A glutamine sat amid the hydrophobic side chains of the binding site on the target, a phage tail assembly protein, offering an amide that could both donate and accept hydrogen bonds. The starting binder was a helical miniprotein of 75 residues. All structures and binding effects described here were computed, and none was measured.

Target sequence: MGGEAFSCFSGGITSAIKKDKKERKMKEKIIKLENGEELKMREPNVRVLKNATNKSEKEMEQTICMIAALTNKQESEIEDLNLKDFKALQDALKDFLVEAGVIA

Starting binder sequence: MDFFTRASIQLNSKVLSRARREIDRDGDDPRTRRRLRKKLRDARDIYKDLLKDYPDAPELQRGLKMAEELLAMVN

The predicted pose of the binder on its target:
Amino acid sequence: MGGEAFSCFSGGITSAIKKDKKERKMKEKIIKLENGEELKMREPNVRVLKNATNKSEKEMEQTICMIAALTNKQESEIEDLNLKDFKALQDALKDFLVEAGVIA
Amino acid sequence: MDFFTRASIQLNSKVLSRARREIDRDGDDPRTRRRLRKKLRDARDIYKDLLKDYPDAPELQRGLKMAEELLAMVN
Repeated sequence: MGGEAFSCFSGGITSAIKKDKKERKMKEKIIKLENGEELKMREPNVRVLKNATNKSEKEMEQTICMIAALTNKQESEIEDLNLKDFKALQDALKDFLVEAGVIA
Repeated sequence: MDFFTRASIQLNSKVLSRARREIDRDGDDPRTRRRLRKKLRDARDIYKDLLKDYPDAPELQRGLKMAEELLAMVN
């Protein structure tokens, strides 16, 4: 995977003029599960992608690995989700990777 | 076929294989049947959605058929 690093901040304008620029932390997406619980998924970075690729050749396992890391859950917790909730998390991850230019 | 579609197929297939084993083991238990109905409906719906993008994919057609057959066993 030869995509650019997940560098999503443009060096944040200095803290001196920070009213409308301090939002450069890290983007998060909120995913609402069927039971009403909301999970926060962080923006992926190169380390998350690398660790997932090293974990397995299977796309399912790589996806589980990335989602777990980005939501601060154990992989077993992600594996136990129902399929619709897993799909919602997968769609959020896909949106991040499209936004980053890693995938089309 | 893109990366995430392949991930979904792999996961759905695992869910169906597990559901079949649970039916064989505990398929008469009402709590097991209720839990499996939810899982199998979700799997069926995922296959239906994937078939919108890949209507001629044989593995998706087989997956949908299997999900429907298993669901009929626990309905």

That glutamine, target Q90, hydrogen-bonded to binder S8 and to the backbone of binder F4. The binder's first helix supplied most of the interface, while its second reached target E34, L83, K84 and K87. Every substitution below was made in the binder, on the best design so far.

## Step 1: A7R

A7R came out far behind the starting design in the prediction and was dropped. The alanine, in helix 1, had rested against target E59, and the variant could not be placed reliably. Although arginine complements glutamate in charge, there was probably too little room for it.

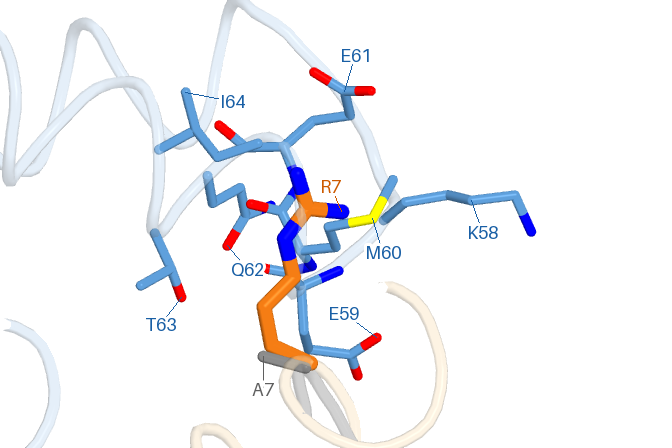
A7R overlaid on the earlier pose near target E59, M60 and T63, with the old side chain gray, the new one orange and target residues blue. In every panel, a dashed line is a polar contact in that particular model; the text follows the consensus of the predictions, so the two can differ.

## Step 2: D2F, F3V and A43G

Together, D2F, F3V and A43G were far inferior by the score. Binder D2 had formed a salt bridge with target K94, binder F3 had lain against target E59, Q62 and M66, and binder A43 had grazed target L83. No dependable binding mode emerged. Lost charge, lost aromatic surface or a more flexible helix 2 could each have contributed.

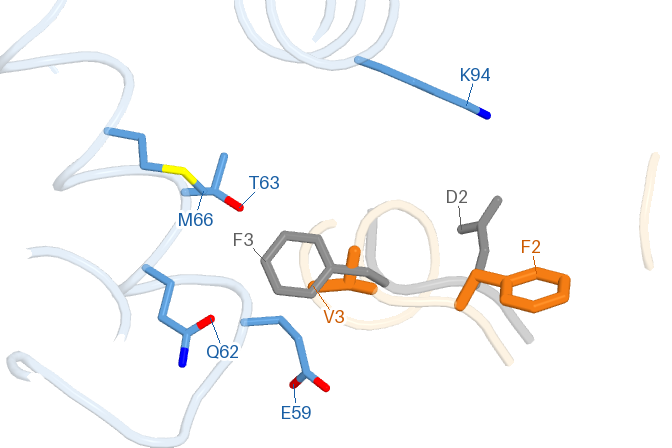
F3V and D2F overlaid on the earlier pose, with target E59, Q62, M66 and K94.

## Step 3: L11N

The L11N variant was predicted to bind more weakly and was set aside. This helix 1 leucine had touched target M60, L83 and F86, whereas asparagine no longer reached L83. A polar amide seemed a poor match for that hydrophobic patch.

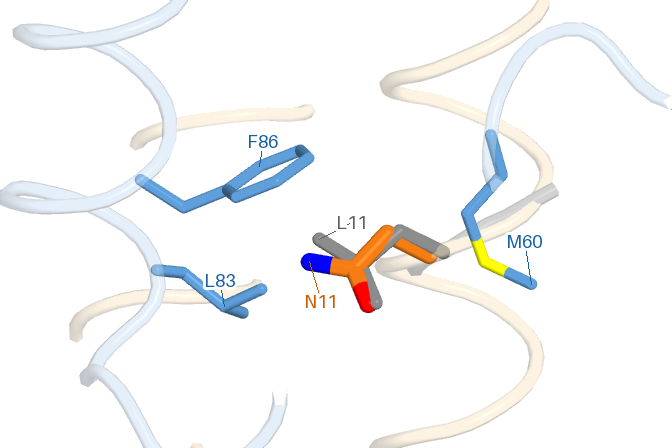
L11N beside target M60, L83 and F86.

## Step 4: L50Y

L50Y came out ahead in the prediction and was carried forward. Leucine at this helix 2 position had made no lasting contact, but tyrosine lay against target K87 and hydrogen-bonded to Q90. Its longer reach and hydroxyl tip probably explained the gain. Elsewhere, binder F4 picked up target T63, and binder D42 lost touch with target L83.

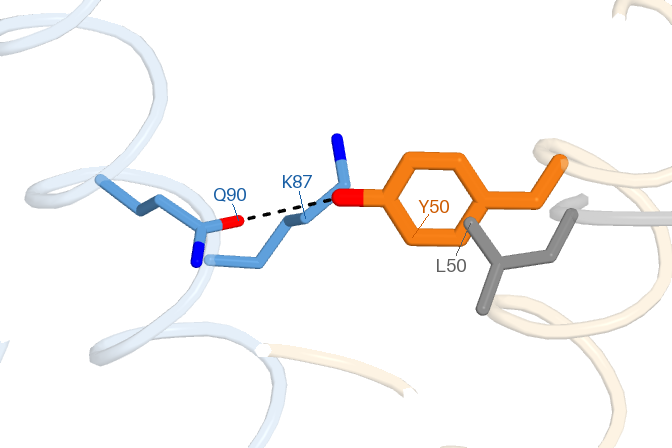
L50Y with target K87 and Q90.

## Step 5: S8L, D49E and K65A

Combining S8L, D49E and K65A left the design far behind the L50Y variant in the prediction. Binder residue 8 traded its hydrogen bond to target Q90 for contact with F86 and K87, and binder Y50 lost its bond to the same glutamine. A new salt bridge from binder E49 to target K87 did not rescue the combination. Binder position 65, in helix 3, stayed out of the interface.

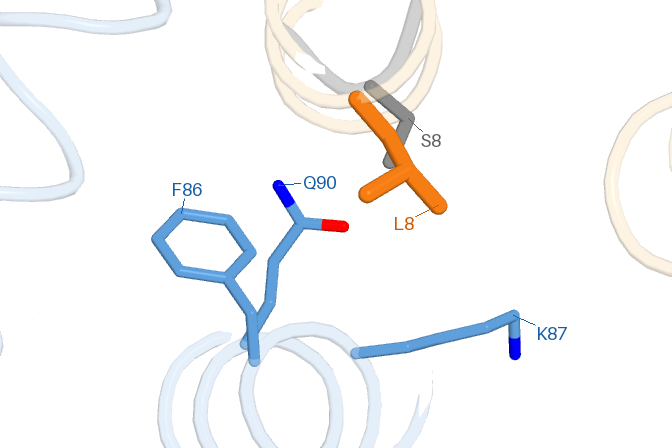
S8L among target F86, K87 and Q90.

## Step 6: S8L

On its own, S8L was far inferior by the score, so it could have sufficed for the previous result. Leucine again lay against target F86 and K87, the hydrogen bonds from binder S8 and Y50 to target Q90 disappeared, and binder F4 lost target T63. The larger side chain apparently disturbed its neighbours as well as removing a hydroxyl.

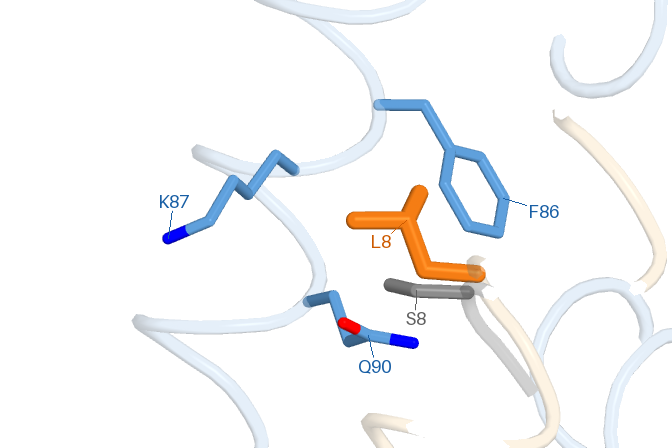
The single substitution S8L, with target F86, K87 and Q90.

## Step 7: L40F

With L40F, the binder was predicted to bind much more tightly, and it became the best design so far, now carrying F40 and Y50. Neither side chain at this helix 2 position made steady contact with the target, and binder D42 lost its contact with target K84, so the interface did not explain the gain. Better packing within the binder was one possibility.

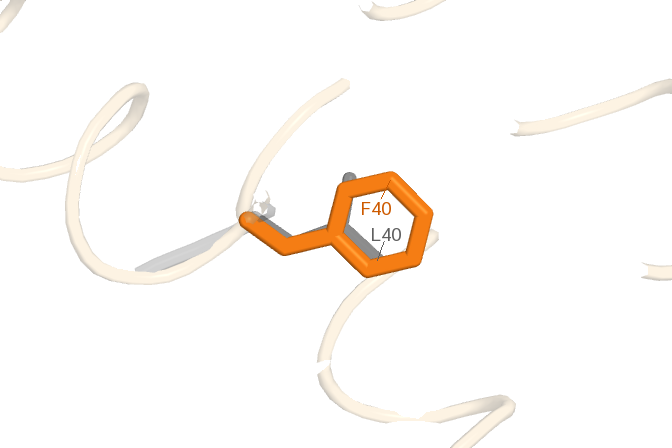
L40F, with no target residue near enough to be drawn.

## Step 8: M1L, S8L and D49E

The set M1L, S8L and D49E came out behind in the prediction. Binder residue 1 stayed clear of the target, while binder L8 touched target F86 and Q90 without serine's hydrogen bond. Binder E49 paired with target K87 but also approached the like charge of target D91, which may have offset the attraction.

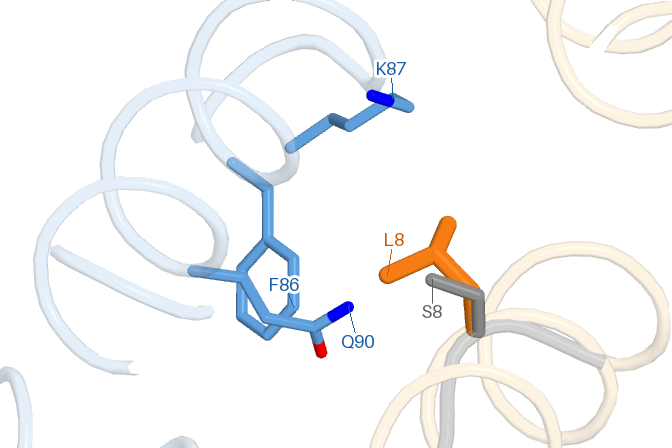
S8L next to target F86, K87 and Q90.

## Step 9: Q10K, K14M and Y50L

Q10K, K14M and Y50L gave much weaker predicted binding. Binder Q10 had hydrogen-bonded to the backbone of target E59 and M60 and to the E59 side chain. Lysine kept none of this, despite its favorable charge. Binder M14 preserved the contact with target M60, but the return to leucine at position 50 gave up target K87 and Q90, and binder R6 no longer lay against target E59. The lost hydrogen bonds were a plausible cause, though no substitution was isolated.

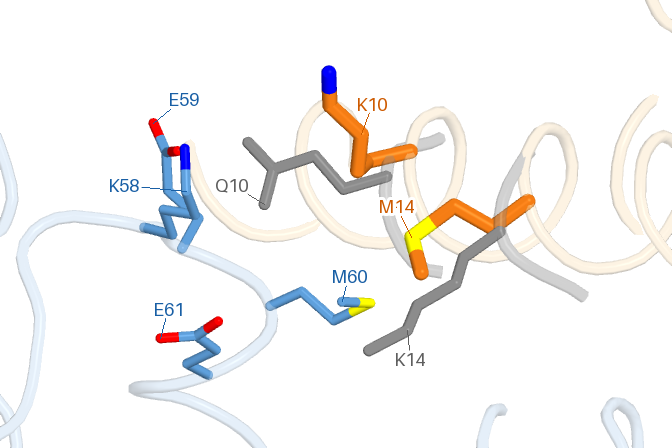
Q10K and K14M with target K58, E59, M60 and E61.

## Step 10: R6N, N12V and D42Y

By the score, the variant with R6N, N12V and D42Y was far inferior. Binder V12 gained contact with target L83, and binder Y42 hydrogen-bonded to target E34 while touching N82 and K84. However, binder residue 6 lost its salt bridge to target E59, and the binder F4 backbone lost its bond to target Q90. Those losses may have outweighed the additions.

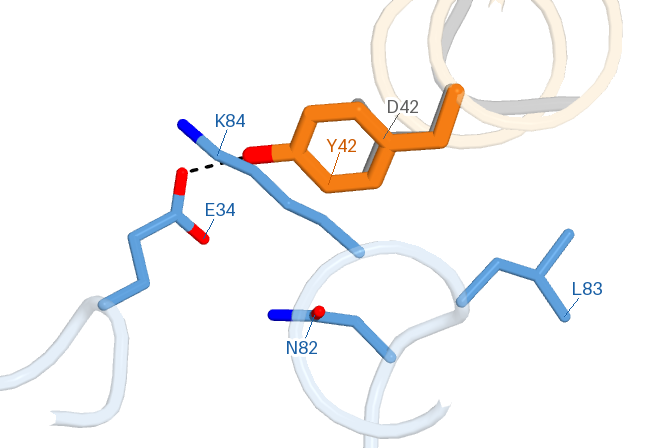
D42Y with target E34, N82, L83 and K84.

## Step 11: S8L

S8L, now alone on the design containing F40, fell far behind in the prediction. As in step 6, leucine met target F86 and K87, binder residues 8 and 50 lost their bonds to target Q90, and binder F4 lost target T63. Binder D42 regained target K84, but the new background evidently did not accommodate the leucine either.

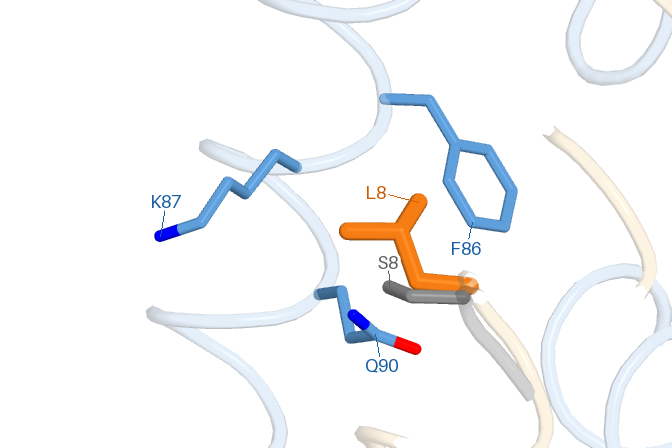
S8L near target F86, K87 and Q90.

## Step 12: S13D

S13D came out about level in the prediction and was not kept. Neither serine nor aspartate at this helix 1 position engaged the target, which probably explained why the added charge mattered little.

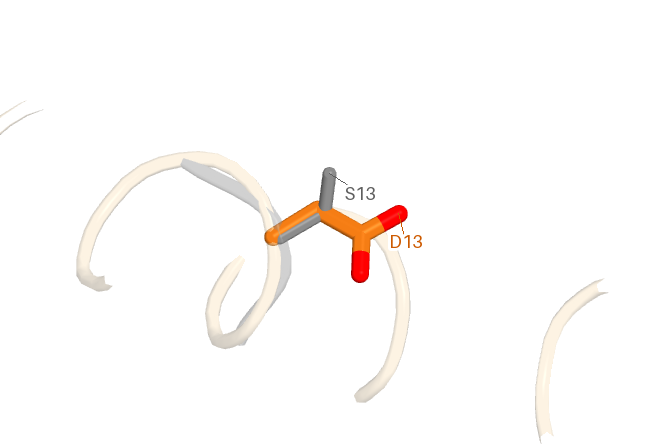
S13D, with no target residue close enough to show.

## Step 13: F3M, Q10R and A43E

Much weaker binding was predicted for F3M, Q10R and A43E together, and the variant had no reliable placement. It removed the binder ring that had lain on target Q62 and M66 and the amide that had bonded to target E59 and M60. It also put a charge near hydrophobic target L83. Any of these could have been responsible.

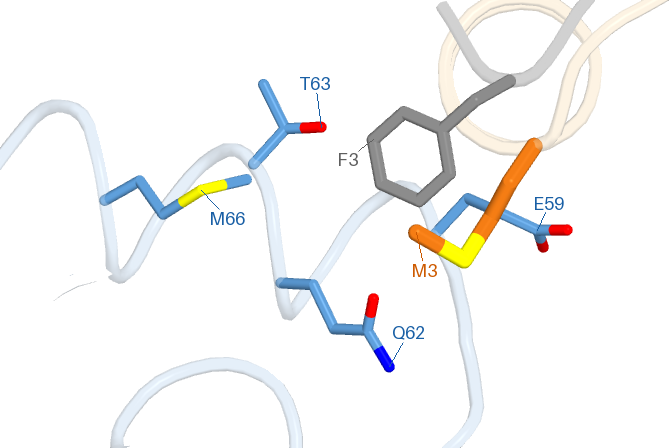
F3M overlaid on the earlier pose, with target E59, Q62, T63 and M66.

## Step 14: K52R

K52R left the score essentially unchanged and was not adopted. The substitution preserved a positive charge at a helix 2 position outside the interface. Binder F4 lost its contact with target T63 at no evident cost.

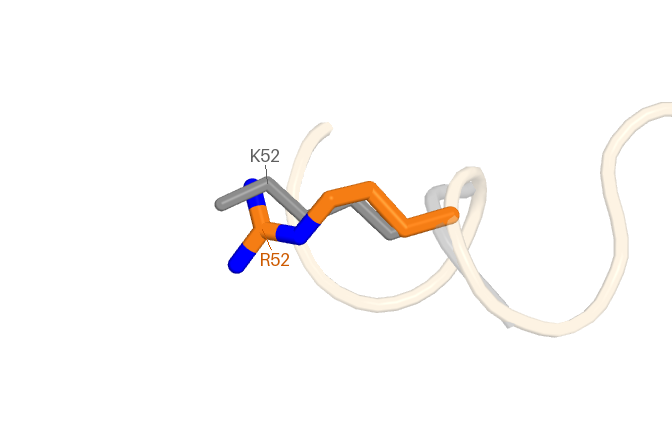
K52R, with no target residue within drawing distance.

## Step 15: A72G

The prediction for A72G roughly matched that of the best design so far, which stayed in place. Glycine tends to destabilize helices, but this position lay near the end of helix 3 and had no steady contact with the target.

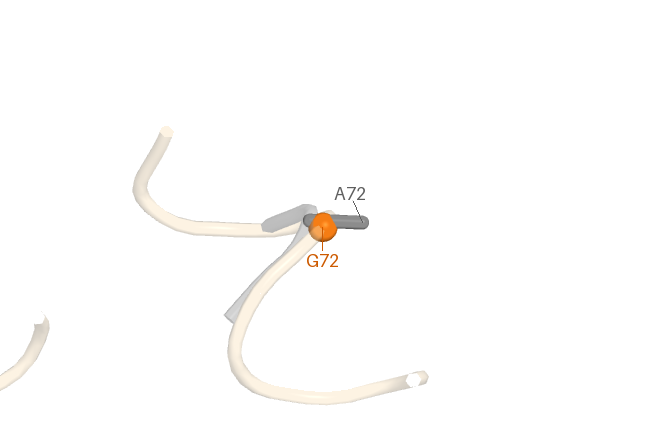
A72G, with no target residue near enough to appear.

## Step 16: F3R, A7Y and S8P

F3R, A7Y and S8P together finished far behind in the prediction, with no trustworthy model of the complex. The original binder residues had met target E59, Q62, M66 and Q90. A charge replacing the ring, crowding at position 7 and a proline within helix 1 were all plausible causes.

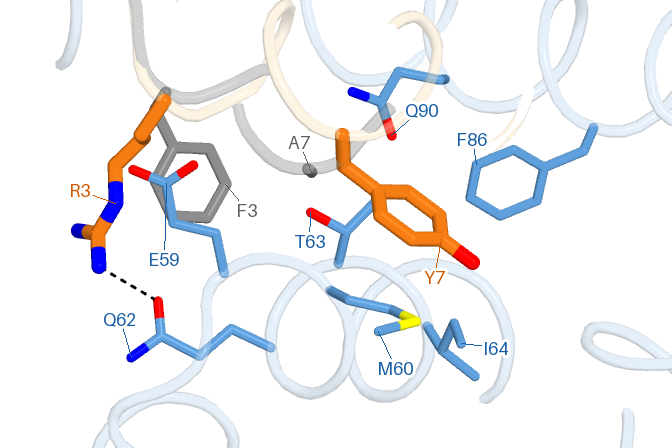
A7Y and F3R overlaid on the earlier pose, with target E59, M60, Q62, T63, F86 and Q90.

## Step 17: L11F, N12M and D49E

The combination of L11F, N12M and D49E was superior by the score and was kept. Binder F11 retained target M60, L83 and F86 and added E79, while binder M12 settled against target L83, which asparagine had only grazed. Binder E49 made no lasting contact, but binder D42 gained a salt bridge to target K84. Fuller coverage of the hydrophobic patch probably helped, although no single substitution could be credited.

Binder F4 lost target T63, and binder S8 lost its hydrogen bond to target Q90. That bond thus appeared dispensable here, suggesting that bulk was part of the trouble with S8L.

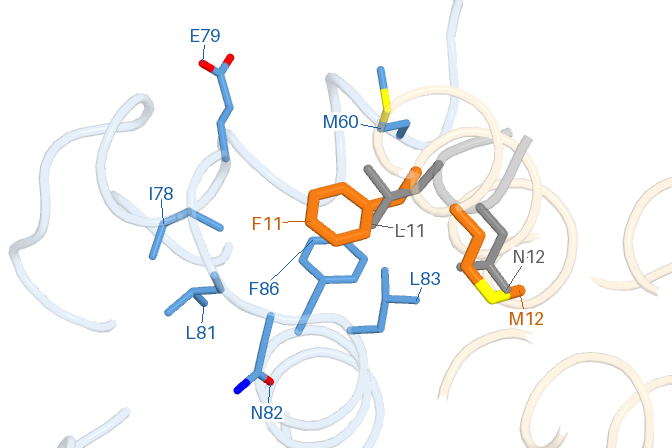
L11F and N12M with target M60, E79, L83 and F86.

## The final design

The best design overall carried L11F, N12M, L40F, D49E and L50Y. It was predicted to bind much more tightly than the start, with a confidently modelled interface.

Final binder sequence: MDFFTRASIQFMSKVLSRARREIDRDGDDPRTRRRLRKKFRDARDIYKEYLKDYPDAPELQRGLKMAEELLAMVN

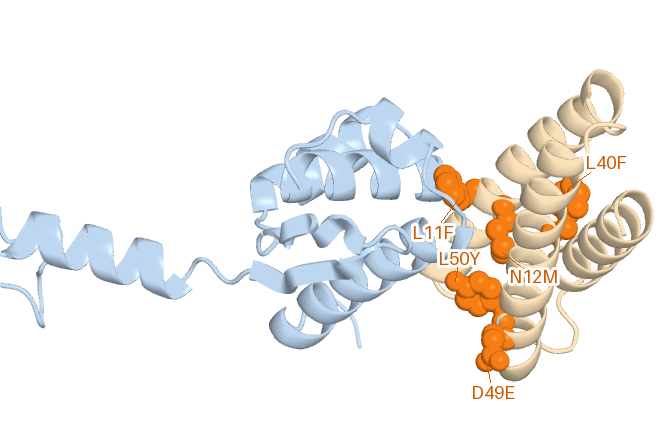
The final complex, with the target pale blue, the binder pale orange and side chains that differ from the start as orange spheres.

## What the target wanted from a binder

The predictions favored a first helix with large hydrophobic side chains: binder F3 against target Q62 and M66, binder F4 against target L93, L97 and I103, and binder F11, M12 and V15 around target L83. Polar partners flanked them, with binder R6 and Q10 at target E59 and binder D2 at target K94. Several of these were changed only in groups or never, so their individual worth remained uncertain. On helix 2, the predictions favored tyrosine at position 50, reaching target K87, and phenylalanine at position 40, outside the interface.

They also favored keeping binder positions 7 and 8 small and position 11 hydrophobic. Bulky residues at 7 or 8, a polar amide at 11, and combinations that removed binder F3, R6 or Q10 were all disfavored, even when new contacts formed elsewhere.